# Mutating a nanobody against the UPF0122 protein HMPREF9129_1784

The target, UPF0122 protein HMPREF9129_1784 from Peptoniphilaceae: MIEIENVLEINMLLDFYSKLLTEKQEKAISMYYEDDFSLNEIAETLNITKQAVSDNIKRAVQNLEHYEKILGLVENYNKSISRKEKLLNLLENLKNSSSDLNLEMFNEIISLINDEEVQNGI

The starting binder, a 116-residue nanobody: EVQLVESGGGLVQPGRSLTLSCAASGFTFSDGDYGWYRQAPGKQRELVAAIVGDRTAYADSVKGRFTISRDNAKNSIYLQMNSLRPEDTALYYCAAVSIDTNDQYWGQGTQVTVSS

The two are predicted to dock like this:
């Protein structure tokens, strides 16, 4: 049984790196972590042994960890989200402490911040 | 023992170019993926460029100016840095990640300083 924290980490890695996996690896790991299939259900669906399913998932996880060690896209995304949240909080505090704030300009700034792009994939 | 040794850093004027080199030893070179990273004072280390298999990736801040390459015959990775800016000033590190083991190795770094 895989821990809940590990599941969240794997799903994040898949969001960034699934295109780098082989078709077999992507299918097996997606069914297991995203769709909550058992190893037996995956084996039946893909017409392969349970051991082959387990091996494909293990290799997929190893590959995802390898890509993150080099590219750091998940780490960069998490930092960007944290920075955005801090910025929005500071802007809200500024709004609440000001009597002459130009609300049209303030809302435009908020919109630009929320539209900030996060790097995806290679 | 795995070693990564960077060279080619130095002091340059804005708009100029440098080539960094990273020589790898103690490791089967073809079994690795490689990256260049940099760390400016008071900042976190960031990826600059990477070679993963036959694909390359670049930080947005350097895309179009920097080029990563490798030479398997020389067990070396290069970073061509063109149109250098003061904000490129940092300690530049080479790193390798083994495809088979996911072990990660770091060089000692080479300083690049871009200043008038």
């Amino acid at each position: 049984m895989i821990e809940i924290e590990n599941v969240l980490e794997i799903n994040m890695l898949l969001d960034f790196y699934s295109k780098l996996l082989t078709e077999k690896q992507e299918k097996a790991i997606s069914m297991y972590y995203e769709d909550d299939f058992s190893l037996n259900e995956i084996a039946e669906t893909l017409n392969i042994t349970k051991q082959a399913v387990s091996d494909n998932i293990k290799r997929a996880v190893q590959n995802l960890e390898h890509y993150e060690k080099i590219l750091g896209l998940v780490e960069n995304y998490n930092k960007s989200i944290s920075r955005k949240e801090k910025l929005l909080n500071l802007l809200e505090n500024l709004k609440n402490s000001s009597s002459d704030l130009n609300l049209e300009m303030f809302n435009e700034i908020i919109s630009l911040i929320n539209d900030e792009e996060v790097q995806n994939g290679i | 023992e795995v070693q990564l040794v960077e060279s080619g850093g130095g002091l340059v004027q804005p708009g100029r170019s440098l080539t960094l080199s990273c020589a790898a030893s103690g490791f089967t070179f073809s079994d690795g993926d490689y990256g260049w990273y940099r760390q400016a004072p008071g900042k976190q280390r960031e990826l600059v460029a990477a070679i993963v298999g036959d694909r390359t990736a670049y930080a947005d801040s350097v895309k179009g100016r920097f080029t990563i390459s490798r030479d398997n015959a020389k067990n070396s990775i290069y970073l061509q840095m063109n149109s250098l800016r003061p904000e490129d000033t940092a300690l530049y590190y080479c790193a390798a990640v083994s495809i088979d083991t996911n072990d990660q190795y770091w060089g000692q770094g080479t300083q690049v300083t871009v200043s008038s």

The site centres on a helical stretch of the target, where Tyr67, Ile70 and Leu71 offer hydrophobic surface beside the polar His66 and Lys69. The nanobody meets it with all three CDR loops and part of its framework, also reaching target Leu20 and Lys79.

All structures and outcomes here are computed predictions of the interface, not measurements. Numbering runs sequentially along each chain and follows no antibody scheme. Each round mutates the baseline, the best binder so far.

## Round 1: Asp33 and Val52

The binder gets phenylalanine in place of Asp33 and tryptophan in place of Val52. Asp33, in CDR1, hydrogen-bonds to target His66 and touches Ile70; Val52, in CDR2, rests against target Tyr67 and Ile70. This variant is predicted to bind worse. It has no reliable placement on the target; either ring might crowd the helix.

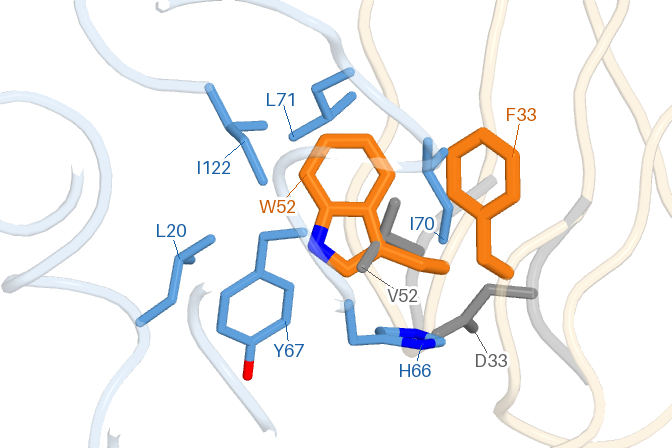
Phe33 and Trp52 overlaid on the baseline pose near target His66, Tyr67 and Ile70, with old side chains gray, new ones orange and target residues blue. In every panel, a dashed line is a polar contact in that particular model; the text goes by what most predictions agree on, which may be fewer bonds.

## Round 2: Val97 and Gln104

CDR3 takes tyrosine in place of Val97 and asparagine in place of Gln104. The valine sits against target His66, Lys69 and Ile70, and the glutamine hydrogen-bonds to the Lys69 backbone. Predicted binding drops sharply. The pose is uncertain, but tyrosine may be too large, or asparagine too short.

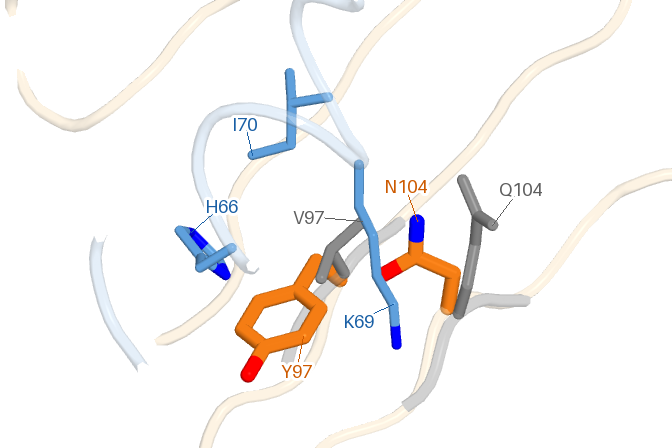
Tyr97 and Asn104 overlaid on the baseline pose, with target His66, Lys69 and Ile70.

## Round 3: Ala50 and Val97

Next come leucine in place of Ala50, a CDR2 residue grazing target Ile70 and Leu71, and glutamine in place of Val97, which also meets Ile70. Computed affinity comes out far behind the baseline. With no dependable pose, crowding at 50 and poorer packing at 97 are both plausible.

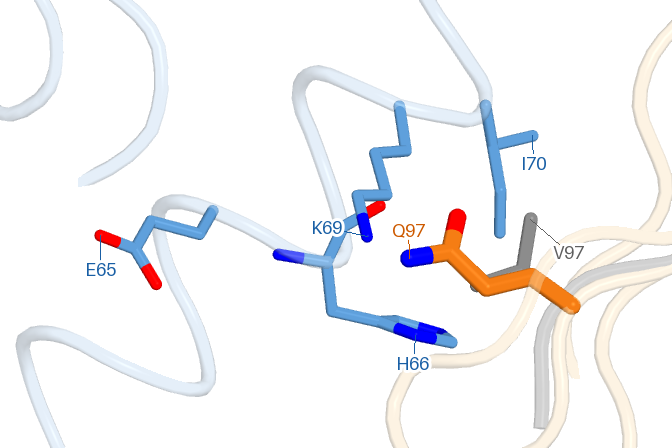
Gln97 overlaid on the baseline pose, with target His66, Lys69 and Ile70.

## Round 4: Ser98

The mutation is phenylalanine in place of Ser98, a CDR3 residue that just brushes target His66. Introducing it greatly decreases predicted affinity. No clear pose emerges; perhaps the loop cannot hold its shape around a larger side chain.

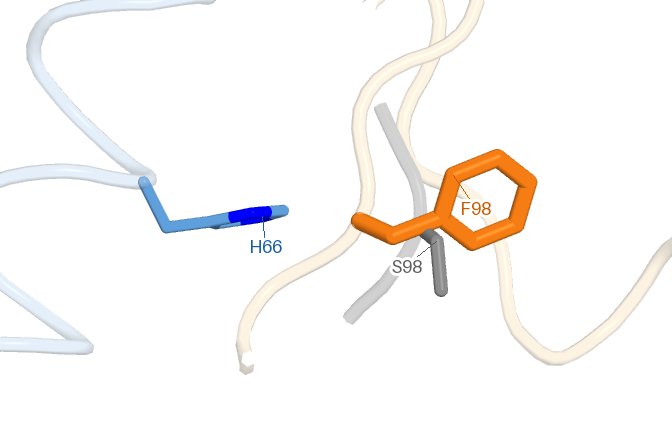
Phe98 overlaid on the baseline pose, with target His66.

## Round 5: Val52

CDR2 receives asparagine in place of Val52, the neighbour of target Tyr67 and Ile70. The modelled interface binds far worse. The new contacts are uncertain, but a polar amide probably suits this hydrophobic patch poorly, despite its similar size.

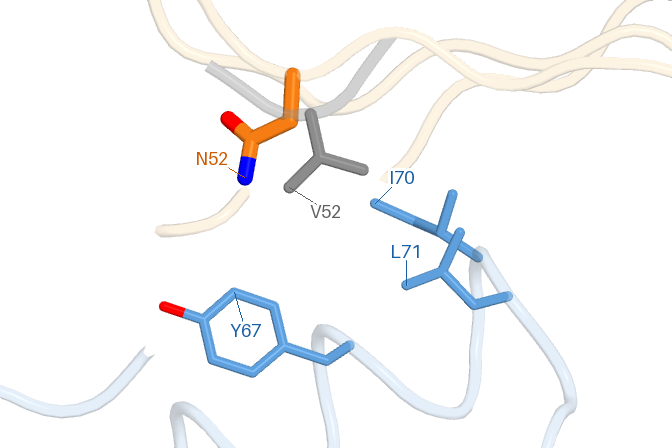
Asn52 overlaid on the baseline pose, with target Tyr67, Ile70 and Leu71.

## Round 6: Val97

This round puts histidine in place of Val97, which lies against target His66, Lys69 and Ile70. Predicted binding stays about level, and the baseline is kept. The nanobody now sits differently, with His97 against target Tyr32, so the tie does not show that histidine fits the original site.

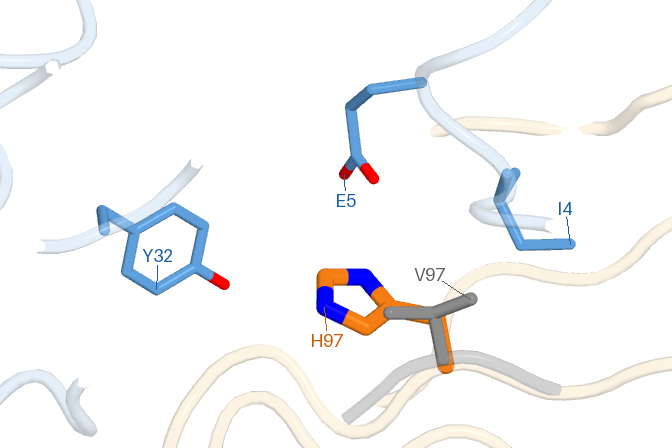
His97 in the new pose with the old binder overlaid, near target Ile4, Glu5 and Tyr32.

## Round 7: Asp33 and Arg55

Here we have proline in place of Asp33, a hydrogen-bond partner of target His66, and serine in place of Arg55, which leans from CDR2 onto target Leu20. Expected affinity falls far behind the baseline. The binder cannot be placed with confidence. Proline cannot make aspartate's hydrogen bond and serine lacks arginine's reach, so either could matter.

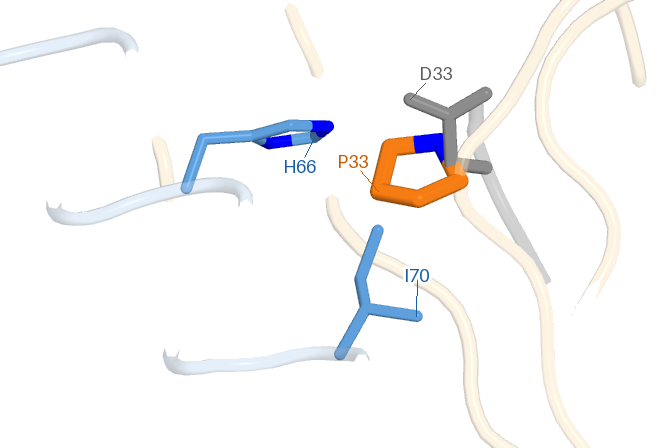
Pro33 overlaid on the baseline pose, with target His66 and Ile70.

## Round 8: Asn102

CDR3 gets leucine in place of Asn102, which hydrogen-bonds to target His66 and the Gln62 backbone, and through its own backbone to Lys69. The mutation cuts predicted affinity severely. There is no trustworthy pose, but leucine is similar in size, which points to the loss of the amide's hydrogen bonds.

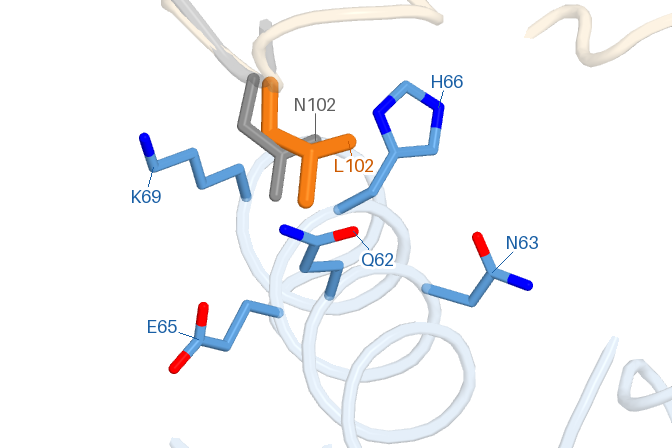
Leu102 overlaid on the baseline pose, with target Gln62, His66 and Lys69.

## Round 9: Ser98

Now it is glutamine in place of Ser98, at the fringe of target His66. The variant is predicted to bind worse. Its pose is unsettled and contacts do not explain the loss, though both replacements tried here are larger than serine.

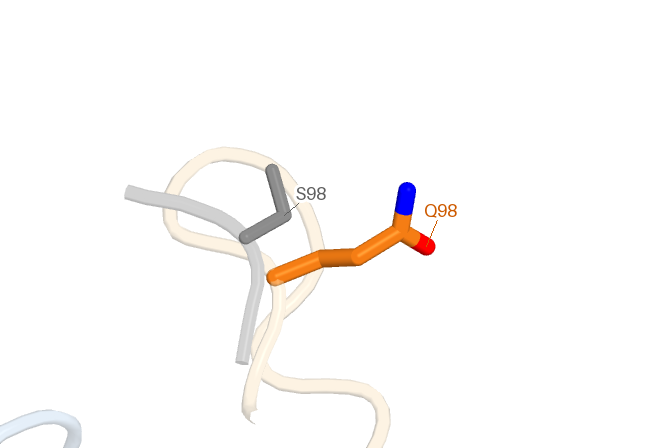
Glutamine in place of Ser98, with no target residue close enough to draw.

## Round 10: Arg55 and Asn102

Serine in place of Arg55 accompanies glutamine in place of Asn102, changing the contact with target Leu20 and the hydrogen bonds around His66. Computed binding goes down steeply. No firm pose results. Glutamine may hold its amide too far out, but losing the arginine could also be responsible.

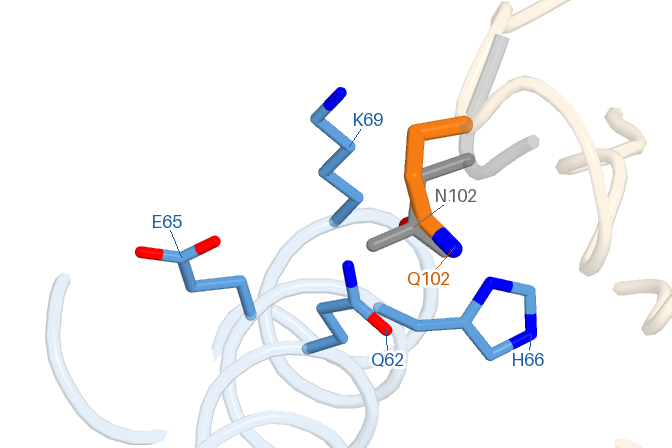
Glutamine in place of Asn102, with target Gln62, Glu65, His66 and Lys69.

## Round 11: Ala50

The sole mutation is valine in place of Ala50, which lightly touches target Ile70 and Leu71. Predicted affinity trails the baseline by a wide margin. The placement is unreliable, but alanine may already fill the available space: a light contact need not mean spare room.

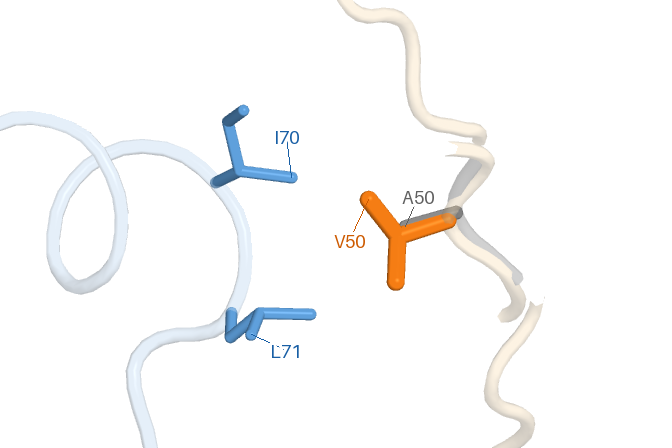
Val50 overlaid on the baseline pose, with target Ile70 and Leu71.

## Round 12: Val97 and Asn102

Histidine in place of Val97 is paired with tryptophan in place of Asn102; both original residues contact target His66 and Lys69. Introducing the pair greatly lowers predicted affinity. No convincing pose remains. Since His97 alone tied, tryptophan is the likely cause in this background, perhaps through bulk or lost hydrogen bonds.

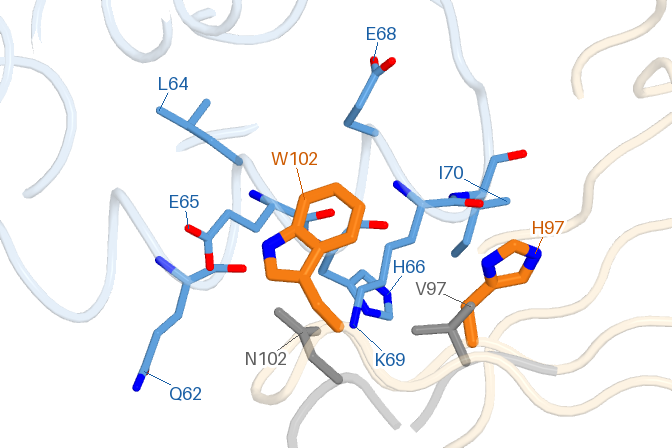
His97 and Trp102 overlaid on the baseline pose, with target Glu65, His66, Lys69 and Ile70.

## Round 13: Asp33 and Thr56

This variant has phenylalanine in place of Asp33, the partner of target His66, and alanine in place of Thr56, a CDR2 residue skimming target Ile122. Its modelled interface binds much worse. The pose is again doubtful. Both Phe33 variants lose, but neither isolates that mutation.

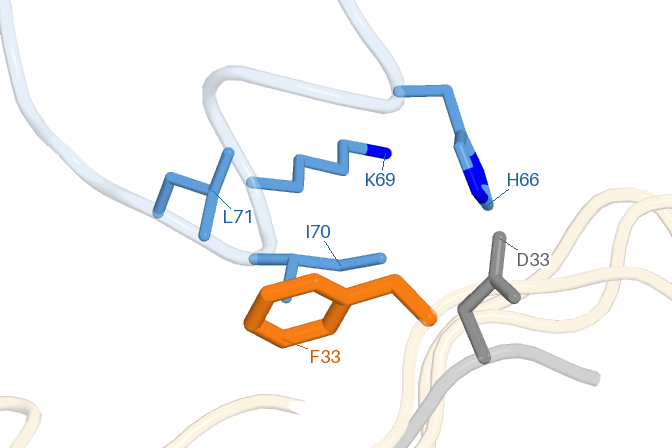
Phe33 overlaid on the baseline pose, with target His66, Lys69, Ile70 and Leu71.

## Round 14: Val52

CDR2 takes isoleucine in place of Val52, against target Tyr67 and Ile70. Predicted binding goes up, and this becomes the baseline. Ile52 keeps both contacts and adds target Leu71. One extra carbon seems to fill the patch better, without asparagine's polarity or tryptophan's bulk.

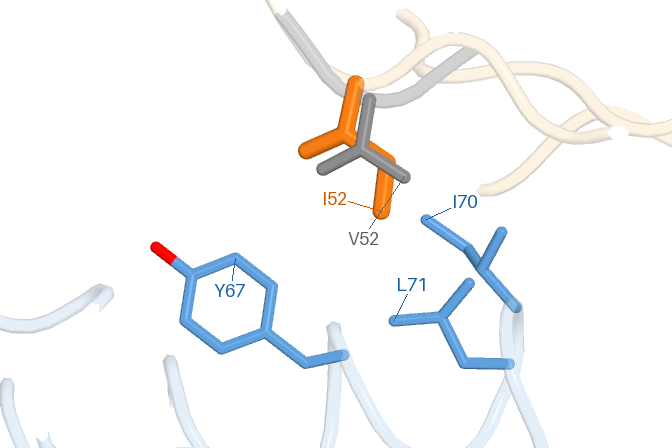
Isoleucine in place of Val52, with target Tyr67, Ile70 and Leu71.

## Round 15: Asp54

The Ile52 baseline receives glutamate in place of Asp54, a CDR2 residue with no persistent target contact. Computed affinity comes out about even, so Asp54 stays. Glu54 keeps the charge and likewise makes no lasting contact. Binder Gln44 loses its packing against target Lys79, at no evident cost.

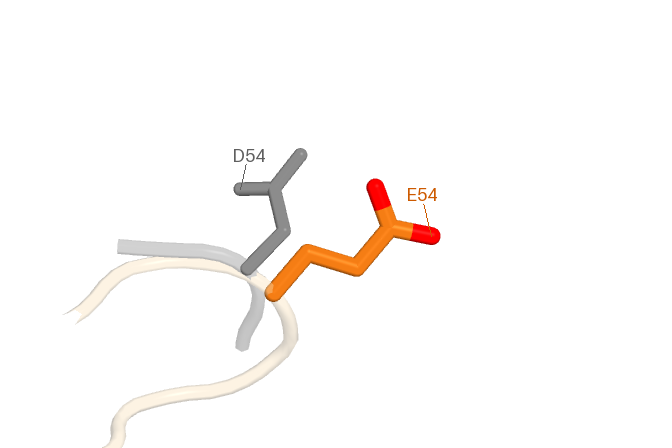
Glutamate in place of Asp54, with no target residue close enough to draw.

## Round 16: Gly32 and Ala57

The mutations are alanine in place of Gly32, in CDR1 and without a consistent target contact, and phenylalanine in place of Ala57, in CDR2 and just reaching target Leu71. Together they increase predicted affinity, and both join the baseline.

Phe57 lies against target Leu20 and Leu71, while Ala32 still makes no regular contact. Burying the ring is the likelier explanation, though neither mutation is tested alone. Elsewhere, binder Arg55 gains a hydrogen bond to the target's Leu20 backbone, Asn102 switches from its Gln62 backbone to that of Glu65, and Gln104 settles against its Lys69. Binder Asp33 and Ile99 lose their packing with target Ile70 and His66, respectively.

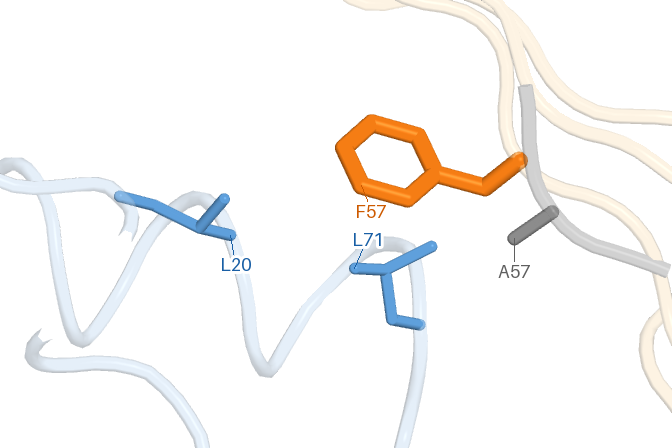
Phenylalanine in place of Ala57, with target Leu20 and Leu71.

## Round 17: Asn102 and Gln104

CDR3 gets aspartate in place of Asn102 and tyrosine in place of Gln104. Both old residues touch target Lys69, and Asn102 hydrogen-bonds to His66 and the Glu65 backbone. The variant is predicted to bind worse, so the baseline stands.

Both new residues hydrogen-bond with target Lys69, and Asp102 keeps the His66 bond but loses the one to Glu65, plausibly because a carboxylate cannot donate to a backbone carbonyl. Binder Arg55 also shifts its bond from the target's Leu20 backbone to that of Lys19, and Asp33 regains target Ile70. The loss cannot be pinned on either mutation.

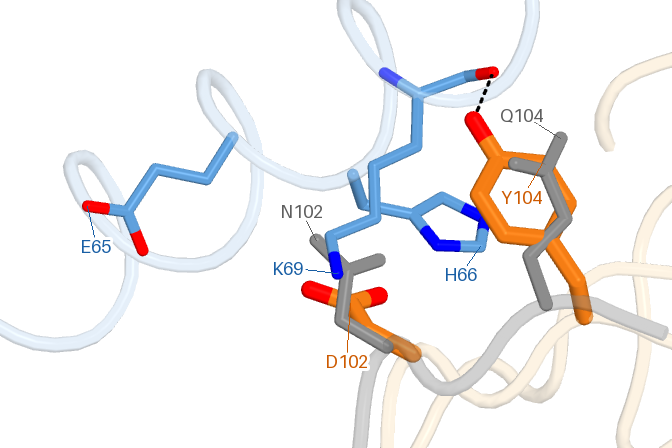
Asp102 and Tyr104 replacing Asn102 and Gln104, with target Glu65, His66 and Lys69.

## The best design and what the target wants

The round 16 design, carrying Ala32, Ile52 and Phe57, ranks highest: EVQLVESGGGLVQPGRSLTLSCAASGFTFSDADYGWYRQAPGKQRELVAAIIGDRTFYADSVKGRFTISRDNAKNSIYLQMNSLRPEDTALYYCAAVSIDTNDQYWGQGTQVTVSS

Its predicted binding is far better than the start's, with moderate confidence in the modelled interface.

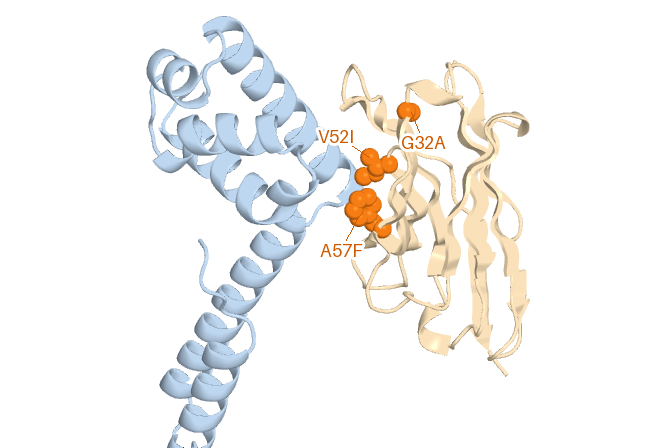
The final complex, with the target pale blue, the binder pale orange and side chains that differ from the start as orange spheres.

The predictions favor well-fitted hydrophobic cover of target Leu20, Tyr67, Ile70 and Leu71. In the binder, that means a branched aliphatic residue at 52, preferably isoleucine, and phenylalanine at 57, tested only alongside Ala32. Compact Val97 covers target His66, Lys69 and Ile70.

Around this core, they favor keeping the binder's polar contacts: Asn102 and Asp33 with target His66, Arg55 with the Leu20 backbone, and Gln104 alongside Lys69. Of these positions, only 102 is tested singly. Framework Tyr37, Gln44 and Leu47 also contact the target but are never varied.

The clearest changes to avoid, as modelled, are added bulk at 50 or 98, a polar side chain at 52, and a hydrophobic one at 102.